Mutating an antibody Fv against a Lar family protein

The target was a Lar family restriction alleviation protein from Lachnospiraceae, possibly a single domain of it. All structures and binding outcomes here were computed, not measured.

Target sequence: MSEIKLKPCPFCGGKAKLIQIDKGPFAVVICKVCETQSNVFLKAEDAEVAWNRRNVDEQNKEVPLH

Starting Fv: VH: QVQLVQSGAEVKKPGSSVKVSCKASGGTFSKSIVSWVRQAPGQGLEWMGWIDFYNGKINYAQKFQGRVIITADESSNTAYMELNSLKSEDTAVYYCAKGRDPTPYNTNTGYRQYMLIWGQGTMVTVSS VL: DIVLTQTPLSLPVSLGDQASISCRSSQSLLHELGFLSIHWYLQKPGQSPKLLIYKLAMQASGVPDRFSGSGSGTDFTLKISRVEAEDLGVYFCSQVSENGQITFGAGTKLELK

Structure prediction before any mutation:
Amino acid sequence: MSEIKLKPCPFCGGKAKLIQIDKGPFAVVICKVCETQSNVFLKAEDAEVAWNRRNVDEQNKEVPLH
Amino acid sequence: QVQLVQSGAEVKKPGSSVKVSCKASGGTFSKSIVSWVRQAPGQGLEWMGWIDFYNGKINYAQKFQGRVIITADESSNTAYMELNSLKSEDTAVYYCAKGRDPTPYNTNTGYRQYMLIWGQGTMVTVSS
Amino acid sequence: DIVLTQTPLSLPVSLGDQASISCRSSQSLLHELGFLSIHWYLQKPGQSPKLLIYKLAMQASGVPDRFSGSGSGTDFTLKISRVEAEDLGVYFCSQVSENGQITFGAGTKLELK
């Protein structure tokens, strides 16, 4: 069982769910609201990590120096 | 919420045709798939075909190819299914069903859609 | 066409029982797009069918978590952890093929003993 918590959907903020076939190999994360999904992966952990990746981190922007 | 409202029950003679309408109320068909499914008395569900409101593509079940005509009138939010050369085994309830609308973030909803919203059904009885 | 075989055709239960319904496809759905093509519908007496589970395991809006879907390859299962009176009716599995053809299983009637 994966210990990775799924972040809210990056587009609509909805809850997401991991869908995995029995005994692998295919897994995907799908938003329950807008049905946006990750790519299909061979491992559940990879789908969850890909879903949680956020390329923009606005909290890390550099503060201008004078 | 969108609701699908179908035309009323019909009694038909063998060899004739029937055209069932399915109107979207409280919304539109948008860019979704609309399917037609029938159910003979006491039997299971049988898919007849669909129309994709996004691109106008139509797909018929092989069993009904040549006998069924599925059309749409986008201006009136109405889909139609016409079944020709009726036989007694065509006696059934005919349902229309609509798939999920695309969103700005998920436009890949094509023909692989599930049937989300169903009409109330139209009973068609074929008897001499 | 892909044939879906449901078992059992009739499933008598007592309220509170676990229930399990099988759907077997004539062709393997073990590929990137196939496993999300399995959907389940419930038709209660006198009603139109309603979507219950989509894309293998996603509960439709308003469907409680006691319903779950799973499977792989040719074998797919709908489970009800504790049957309630509102769950009685006929359950149909369906699939959408790569060319857009749709088939249904014959249905499983969930009914009281």
């Amino acid at each position: 069982m994966s210990e990775i918590k799924l972040k809210p959907c990056p587009f609509c903020g909805g809850k997401a769910k991991l869908i995995q076939i029995d005994k692998g190999p295919f897994a995907v994360v799908i938003c329950k609201v807008c049905e946006t999904q990750s790519n299909v992966f061979l491992k559940a952990e990879d789908a969850e990590v890909a879903w949680n990746r956020r390329n923009v981190d606005e909290q890390n922007k550099e503060v201008p120096l004078h | 919420q969108v609701q699908l409202v179908q035309s009323g029950a019909e009694v038909k003679k063998p060899g004739s045709s029937v055209k069932v309408s399915c109107k979207a109320s409280g919304g539109t068909f948008s860019k979704s798939i609309v399917s037609w499914v029938r159910q003979a008395p006491g039997q299971g569900l049988e898919w007849m075909g669909w129309i994709d409101f996004y691109n106008g593509k139509i797909n018929y079940a092989q069993k009904f190819q040549g006998r069924v005509i599925i059309t749409a009138d986008e201006s009136s939010n109405t889909a139609y299914m016409e079944l020709n050369s009726l036989k007694s085994e065509d006696t059934a309830v005919y349902y229309c069903a609509k798939g999920r609308d695309p969103t700005p973030y998920n436009t890949n909803t094509g023909y692989r859609q599930y049937m989300l919203i169903w009409g109330q059904g139209t009973m068609v009885t074929v008897s001499s | 066409d892909i044939v879906l075989t449901q078992t059992p055709l009739s499933l008598p239960v007592s309220l509170g029982d676990q229930a399990s319904i099988s759907c077997r496809s004539s062709q393997s759905l073990l590929h990137e797009l196939g496993f999300l093509s399995i959907h389940w519908y419930l038709q209660k007496p006198g009603q139109s069918p309603k979507l219950l589970i989509y894309k293998l395991a996603m509960q439709a809006s308003g469907v409680p978590d006691r319903f779950s879907g799973s499977g792989s390859g040719t074998d797919f299962t709908l489970k009800i952890s504790r049957v309630e009176a509102e769950d009685l009716g006929v359950y149909f599995c369906s699939q959408v093929s790569e060319n857009g053809q749709i088939t249904f299983g014959a249905g499983t009637k969930l009914e009281l003993k």

Numbering is sequential along each chain, and residues labelled heavy or light are the antibody's. CDR-L1 covered a hydrophobic target patch around Ile21, Phe26, Val28 and Val40. CDR-L2 lay against the target strands bearing Lys17, Ile19 and Ile30, while the light framework touched target Asp22. CDR-H3 met the target loop from Val33 to Thr36, where heavy Arg100, heavy Tyr114 and light Lys55 converged on Glu35. Each mutant was built on and compared with the incumbent, the best design so far.

Mutant 1. Heavy Tyr114Ala, in CDR-H3, lowered predicted affinity. The tyrosine had packed against target Glu35 and hydrogen-bonded to it, whereas alanine made no lasting contact. Losing both ring and hydroxyl probably left that carboxylate less well supported.

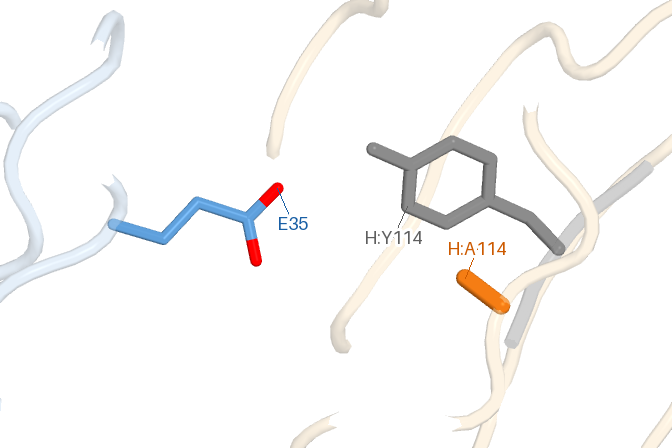
Heavy Tyr114Ala beside target Glu35, with the old side chain gray, the new one orange and target residues blue. These views use one predicted model apiece and draw its polar contacts as dashes; only those that persist from model to model count as bonds in the text.

Mutant 2. Heavy Thr103Ala (CDR-H3) with light Phe35Leu (CDR-L1) ranked worse. Alanine packed against target Cys34, which threonine had only grazed. Leucine kept target Ile21 and Phe26 but lost Val28 and Val40. Poorer hydrophobic coverage was a plausible cause, though neither mutation was tested alone.

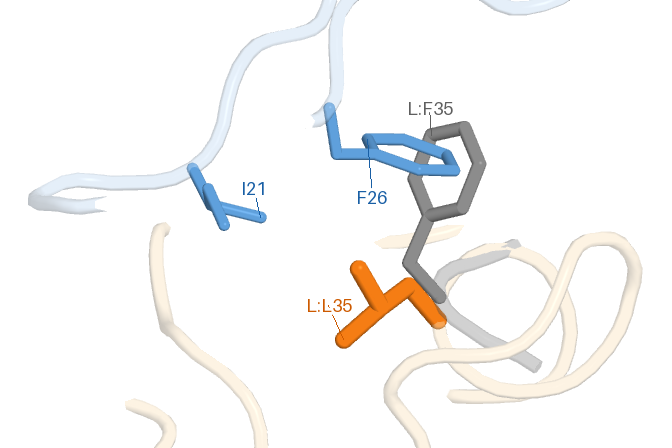
Light Phe35Leu near target Ile21 and Phe26, with the old binder laid onto the new pose.

Mutant 3. With light Gln59Glu, in CDR-L2, predicted affinity rose. A hydrogen bond to target Lys17 became a salt bridge, so the likely gain was a complementary charge on a side chain of similar size. This mutant became the incumbent, and light Glu59 was carried forward.

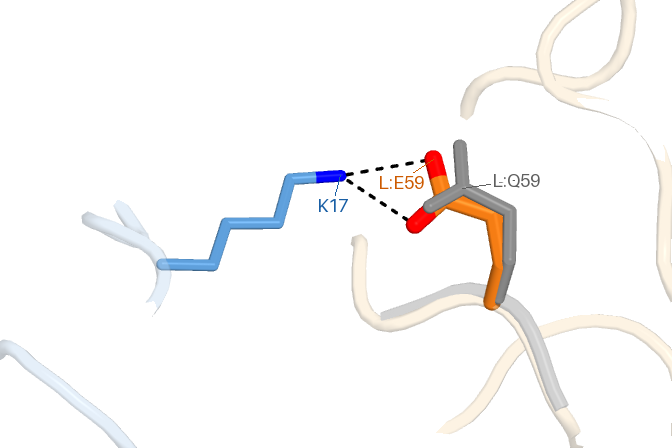
Light Gln59Glu beside target Lys17.

Mutant 4. Light Leu30Phe and Leu36Asn, both in CDR-L1, ranked far worse. The first leucine had rested on target Ile21 and Phe26, the second on Val28. The mutant could not be placed reliably, so added bulk and added polarity against this patch both remained suspects.

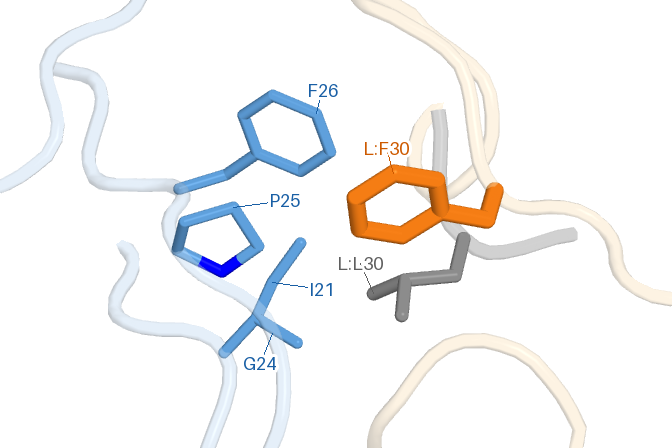
Light Leu30Phe with target Ile21, Gly24, Pro25 and Phe26.

Mutant 5. Light Ala57Val, in CDR-L2, was expected to be a weaker binder. Valine kept the backbone hydrogen bond to target Lys17 and packed against Lys17 and Ile19. However, light Phe35 lost target Val28 and Val40, and light Glu32 also lost Val40. The branched side chain may have shifted the fit at CDR-L1's expense.

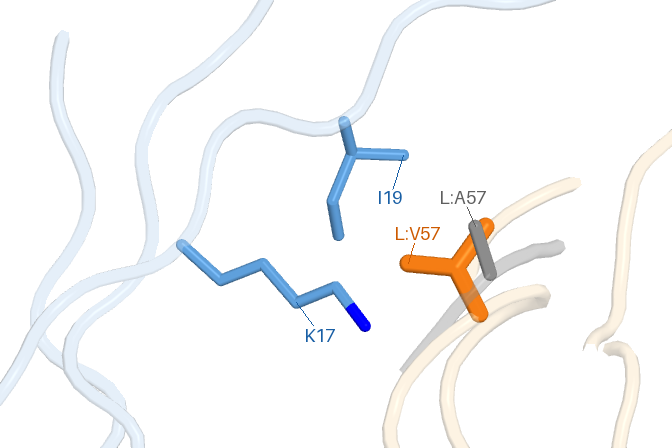
Light Ala57Val beside target Lys17 and Ile19.

Mutant 6. Heavy Thr103Gln and Tyr114Phe, both in CDR-H3, reduced predicted binding. Glutamine packed against target Cys34 as threonine had. Phenylalanine, lacking a hydroxyl, lost the hydrogen bond to target Glu35 and scarcely reached it. This echoed mutant 1, although the glutamine could have contributed.

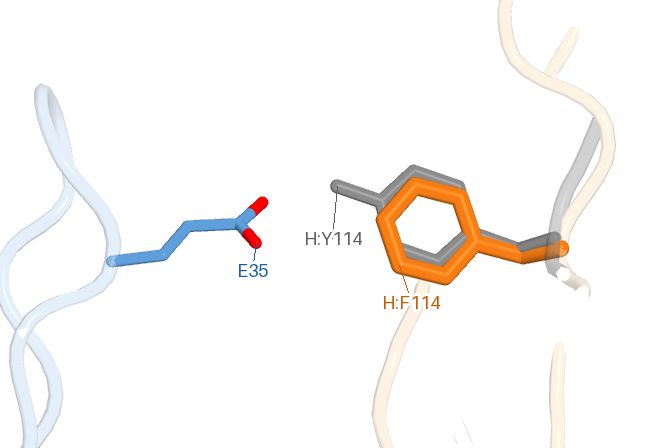
Heavy Tyr114Phe beside target Glu35.

Mutant 7. Heavy Asn108Gly, in CDR-H3, left predicted binding essentially unchanged. Neither residue made a persistent target contact, which probably explained the tolerance. The incumbent stayed.

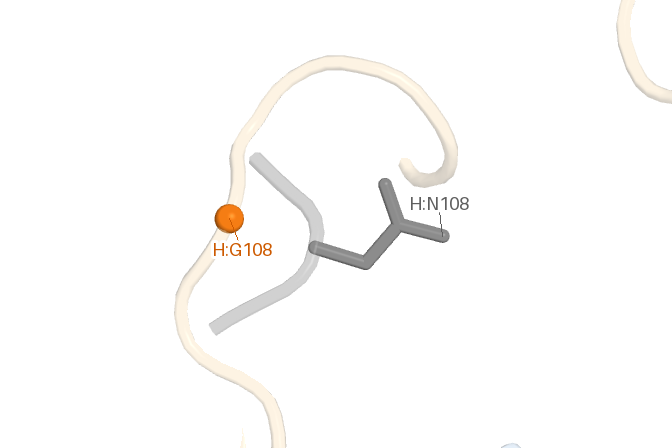
Heavy Asn108Gly, with the old binder laid onto the new pose and no target residue close enough to draw.

Mutant 8. For light Lys55Gly, in CDR-L2, predicted affinity was lower. The salt bridge to target Glu35 vanished, and glycine only brushed Ile19. Heavy Asn106 gained packing against Glu35, but that apparently did not replace a polar partner.

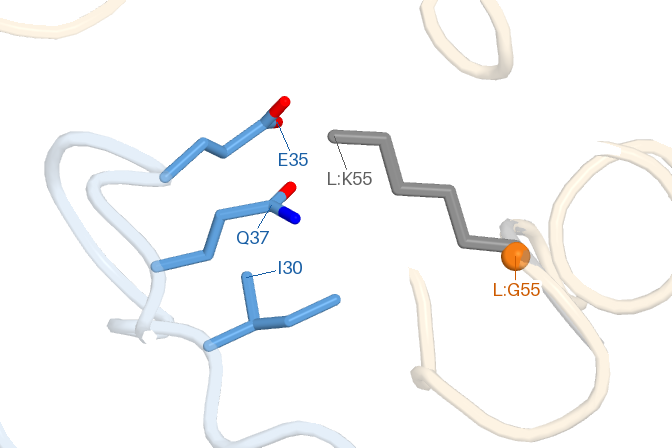
Light Lys55Gly with target Ile30, Glu35 and Gln37.

Mutant 9. Light Met58Leu with Glu59Gln, both in CDR-L2, ranked worse. Leucine retained target Lys17, Ile19 and Ile30 but lost Lys32. Glutamine turned the Lys17 salt bridge back into a hydrogen bond, undoing mutant 3 and probably explaining at least part of the decline.

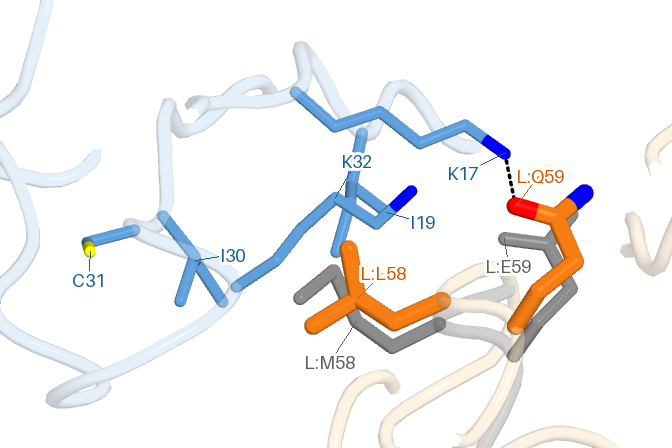
Light Met58Leu and Glu59Gln with target Lys17, Ile19, Ile30, Cys31 and Lys32.

Mutant 10. Light Lys55His, in CDR-L2, ranked about level with the incumbent. Histidine replaced the salt bridge to target Glu35 with a hydrogen bond and packed against Ile30, while heavy Arg112 gained a hydrogen bond to target Gln37. Read with mutant 8, this suggested that the position needed a polar partner for Glu35, though not necessarily a charged one. Lysine was retained.

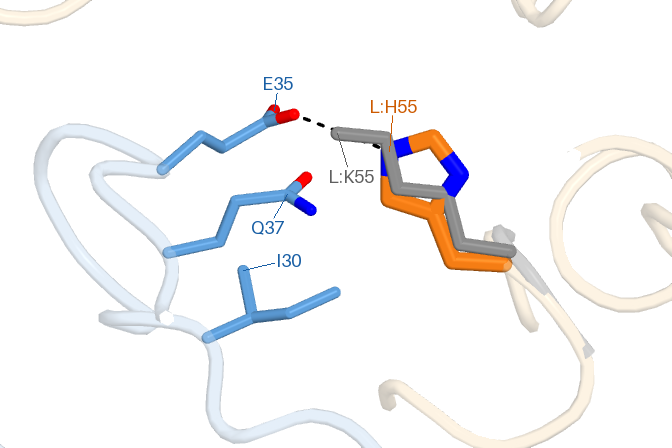
Light Lys55His with target Ile30, Glu35 and Gln37.

Mutant 11. Predicted affinity fell sharply with light Leu36Arg (CDR-L1) and Glu59Ile (CDR-L2). Leucine had packed against target Val28, and glutamate had paired with Lys17. No trustworthy pose emerged. Putting charge against a hydrophobic surface and removing a salt bridge could each have hurt.

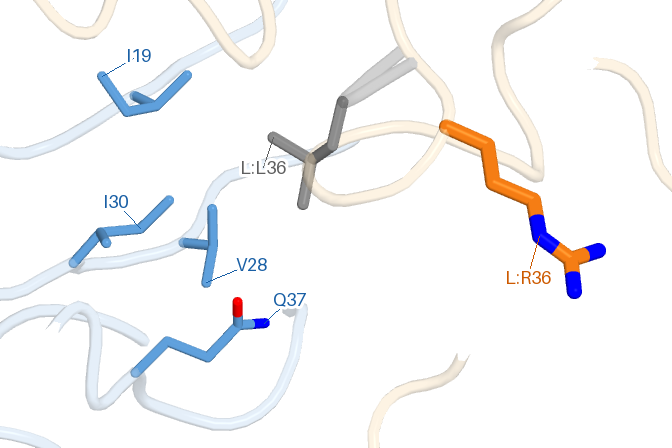
Light Leu36Arg with target Ile19, Val28, Ile30 and Gln37, the mutant laid onto the earlier design's pose.

Mutant 12. Heavy Tyr105Phe (CDR-H3) with light Leu56Lys (CDR-L2) was expected to be a much weaker binder. The original residues had packed against target Phe11 and Ile19, respectively, and the new pose was too uncertain to read. Lysine against isoleucine looked the harsher change, but the lost hydroxyl could not be excluded.

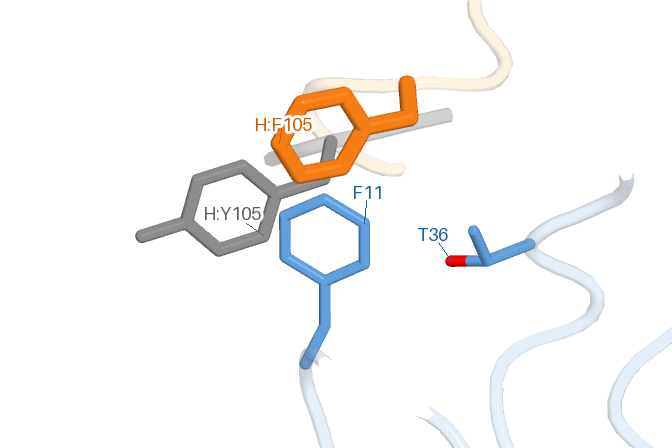
Heavy Tyr105Phe with target Phe11 and Thr36, the mutant laid onto the earlier design's pose.

Mutant 13. Heavy Thr103Asn and Asn106Gly, both in CDR-H3, improved predicted binding. The new asparagine kept the packing against target Cys34 and added a hydrogen bond to its backbone. Glycine gave up a hydrogen bond to the target Glu35 backbone, while light Lys55 gained packing against Glu35. The short amide may have suited Cys34, or glycine may have relaxed the loop. Both mutations joined light Glu59 in the new incumbent.

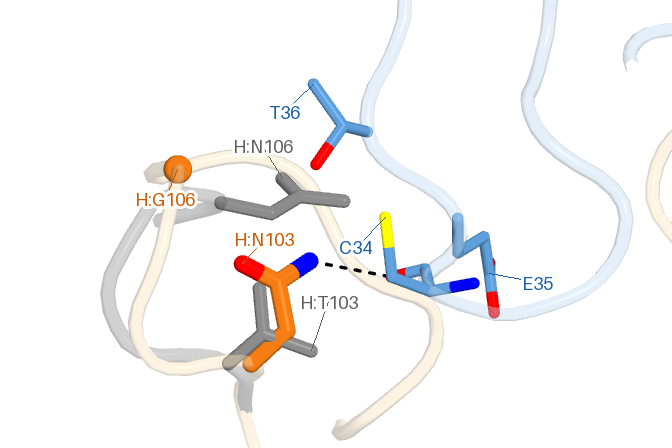
Heavy Thr103Asn and Asn106Gly with target Cys34, Glu35 and Thr36.

Mutant 14. Light Leu36Ala (CDR-L1) with Glu59Arg (CDR-L2) greatly reduced predicted binding. No dependable pose was found. Alanine shortened the side chain that had covered target Val28, and arginine put a positive charge where glutamate had paired with Lys17. Lost packing and repulsion were both plausible causes.

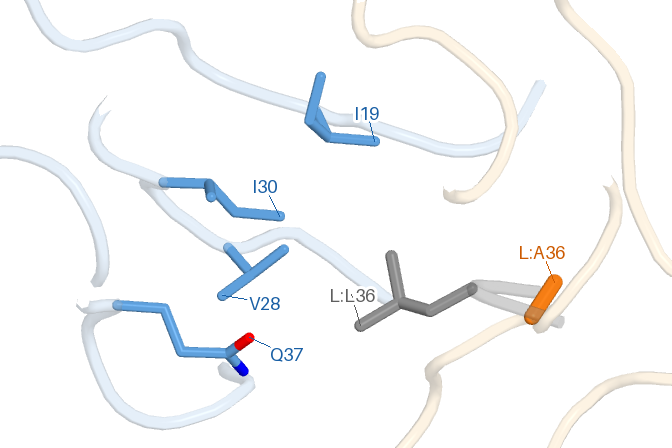
Light Leu36Ala with target Ile19, Val28, Ile30 and Gln37, the mutant laid onto the earlier design's pose.

Mutant 15. Light Met58Leu, in CDR-L2 and this time alone, lowered predicted affinity. Leucine again missed target Lys32, and light Phe35 slipped off target Val28 and Val40. Methionine's longer, unbranched chain seemed to fit better, so leucine may also have hurt mutant 9.

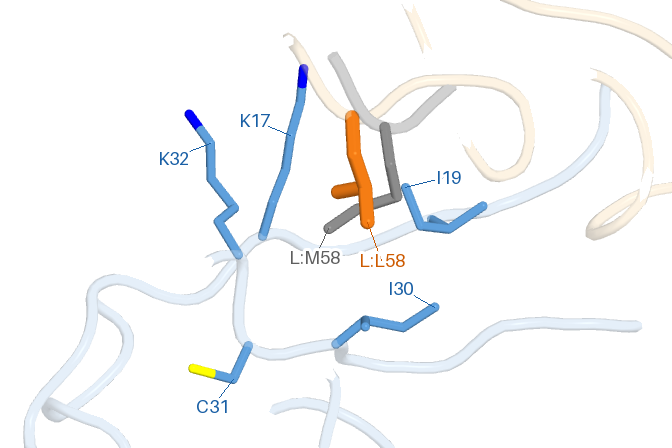
Light Met58Leu with target Lys17, Ile19, Ile30, Cys31 and Lys32.

Mutant 16. Heavy Tyr105Ile (CDR-H3) with light Ala57Ser (CDR-L2) ranked far worse. Serine preserved the backbone hydrogen bond to target Lys17. Isoleucine kept target Phe11 but lost Cys34, heavy Asn103 stopped packing against Cys34, and heavy Arg100 lost its hydrogen bond to the target Val33 backbone. These losses pointed toward a loosened CDR-H3, without clearing the serine.

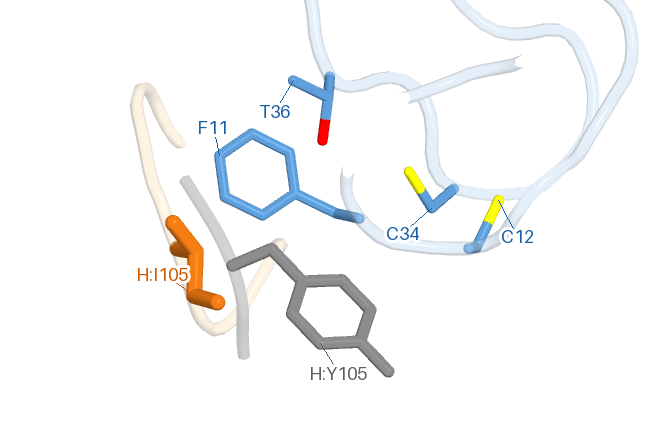
Heavy Tyr105Ile with target Phe11, Cys12, Cys34 and Thr36.

The best design overall was mutant 13, carrying light Gln59Glu, heavy Thr103Asn and heavy Asn106Gly. It ranked better than the start, and its predicted interface was moderately confident.

Final Fv: VH: QVQLVQSGAEVKKPGSSVKVSCKASGGTFSKSIVSWVRQAPGQGLEWMGWIDFYNGKINYAQKFQGRVIITADESSNTAYMELNSLKSEDTAVYYCAKGRDPNPYGTNTGYRQYMLIWGQGTMVTVSS VL: DIVLTQTPLSLPVSLGDQASISCRSSQSLLHELGFLSIHWYLQKPGQSPKLLIYKLAMEASGVPDRFSGSGSGTDFTLKISRVEAEDLGVYFCSQVSENGQITFGAGTKLELK

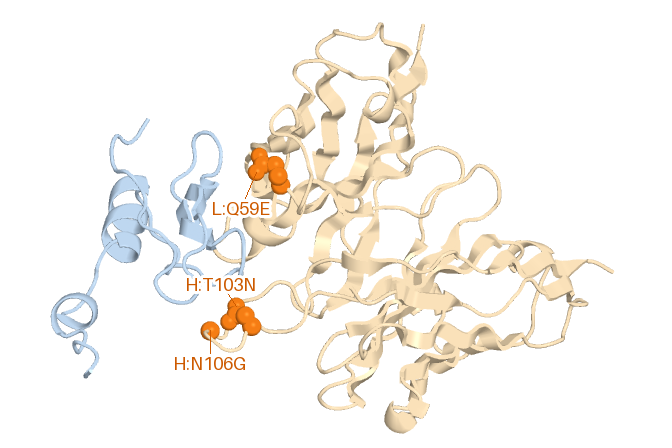
The final complex, with the target pale blue, the binder pale orange and side chains that differ from the start as orange spheres.

Against this target, the predictions favored an acid at light 59 facing Lys17, and polar partners around Glu35: heavy Tyr114 and lysine or histidine at light 55, alongside the untested heavy Arg100. They preferred a small alanine at light 57 and a flexible methionine at light 58. On evidence from paired mutations only, they also favored heavy Asn103 with Gly106 by the Cys34 loop, heavy Tyr105 against Phe11 and Cys34, and light Leu30, Phe35, Leu36 and Leu56 over the hydrophobic surface running from Ile19 to Val40. They argued against stripping Glu35 of partners or adding branched side chains at light 57 and 58 and, less certainly, against positive charge facing Lys17 or smaller, polar or charged replacements over the hydrophobic patch.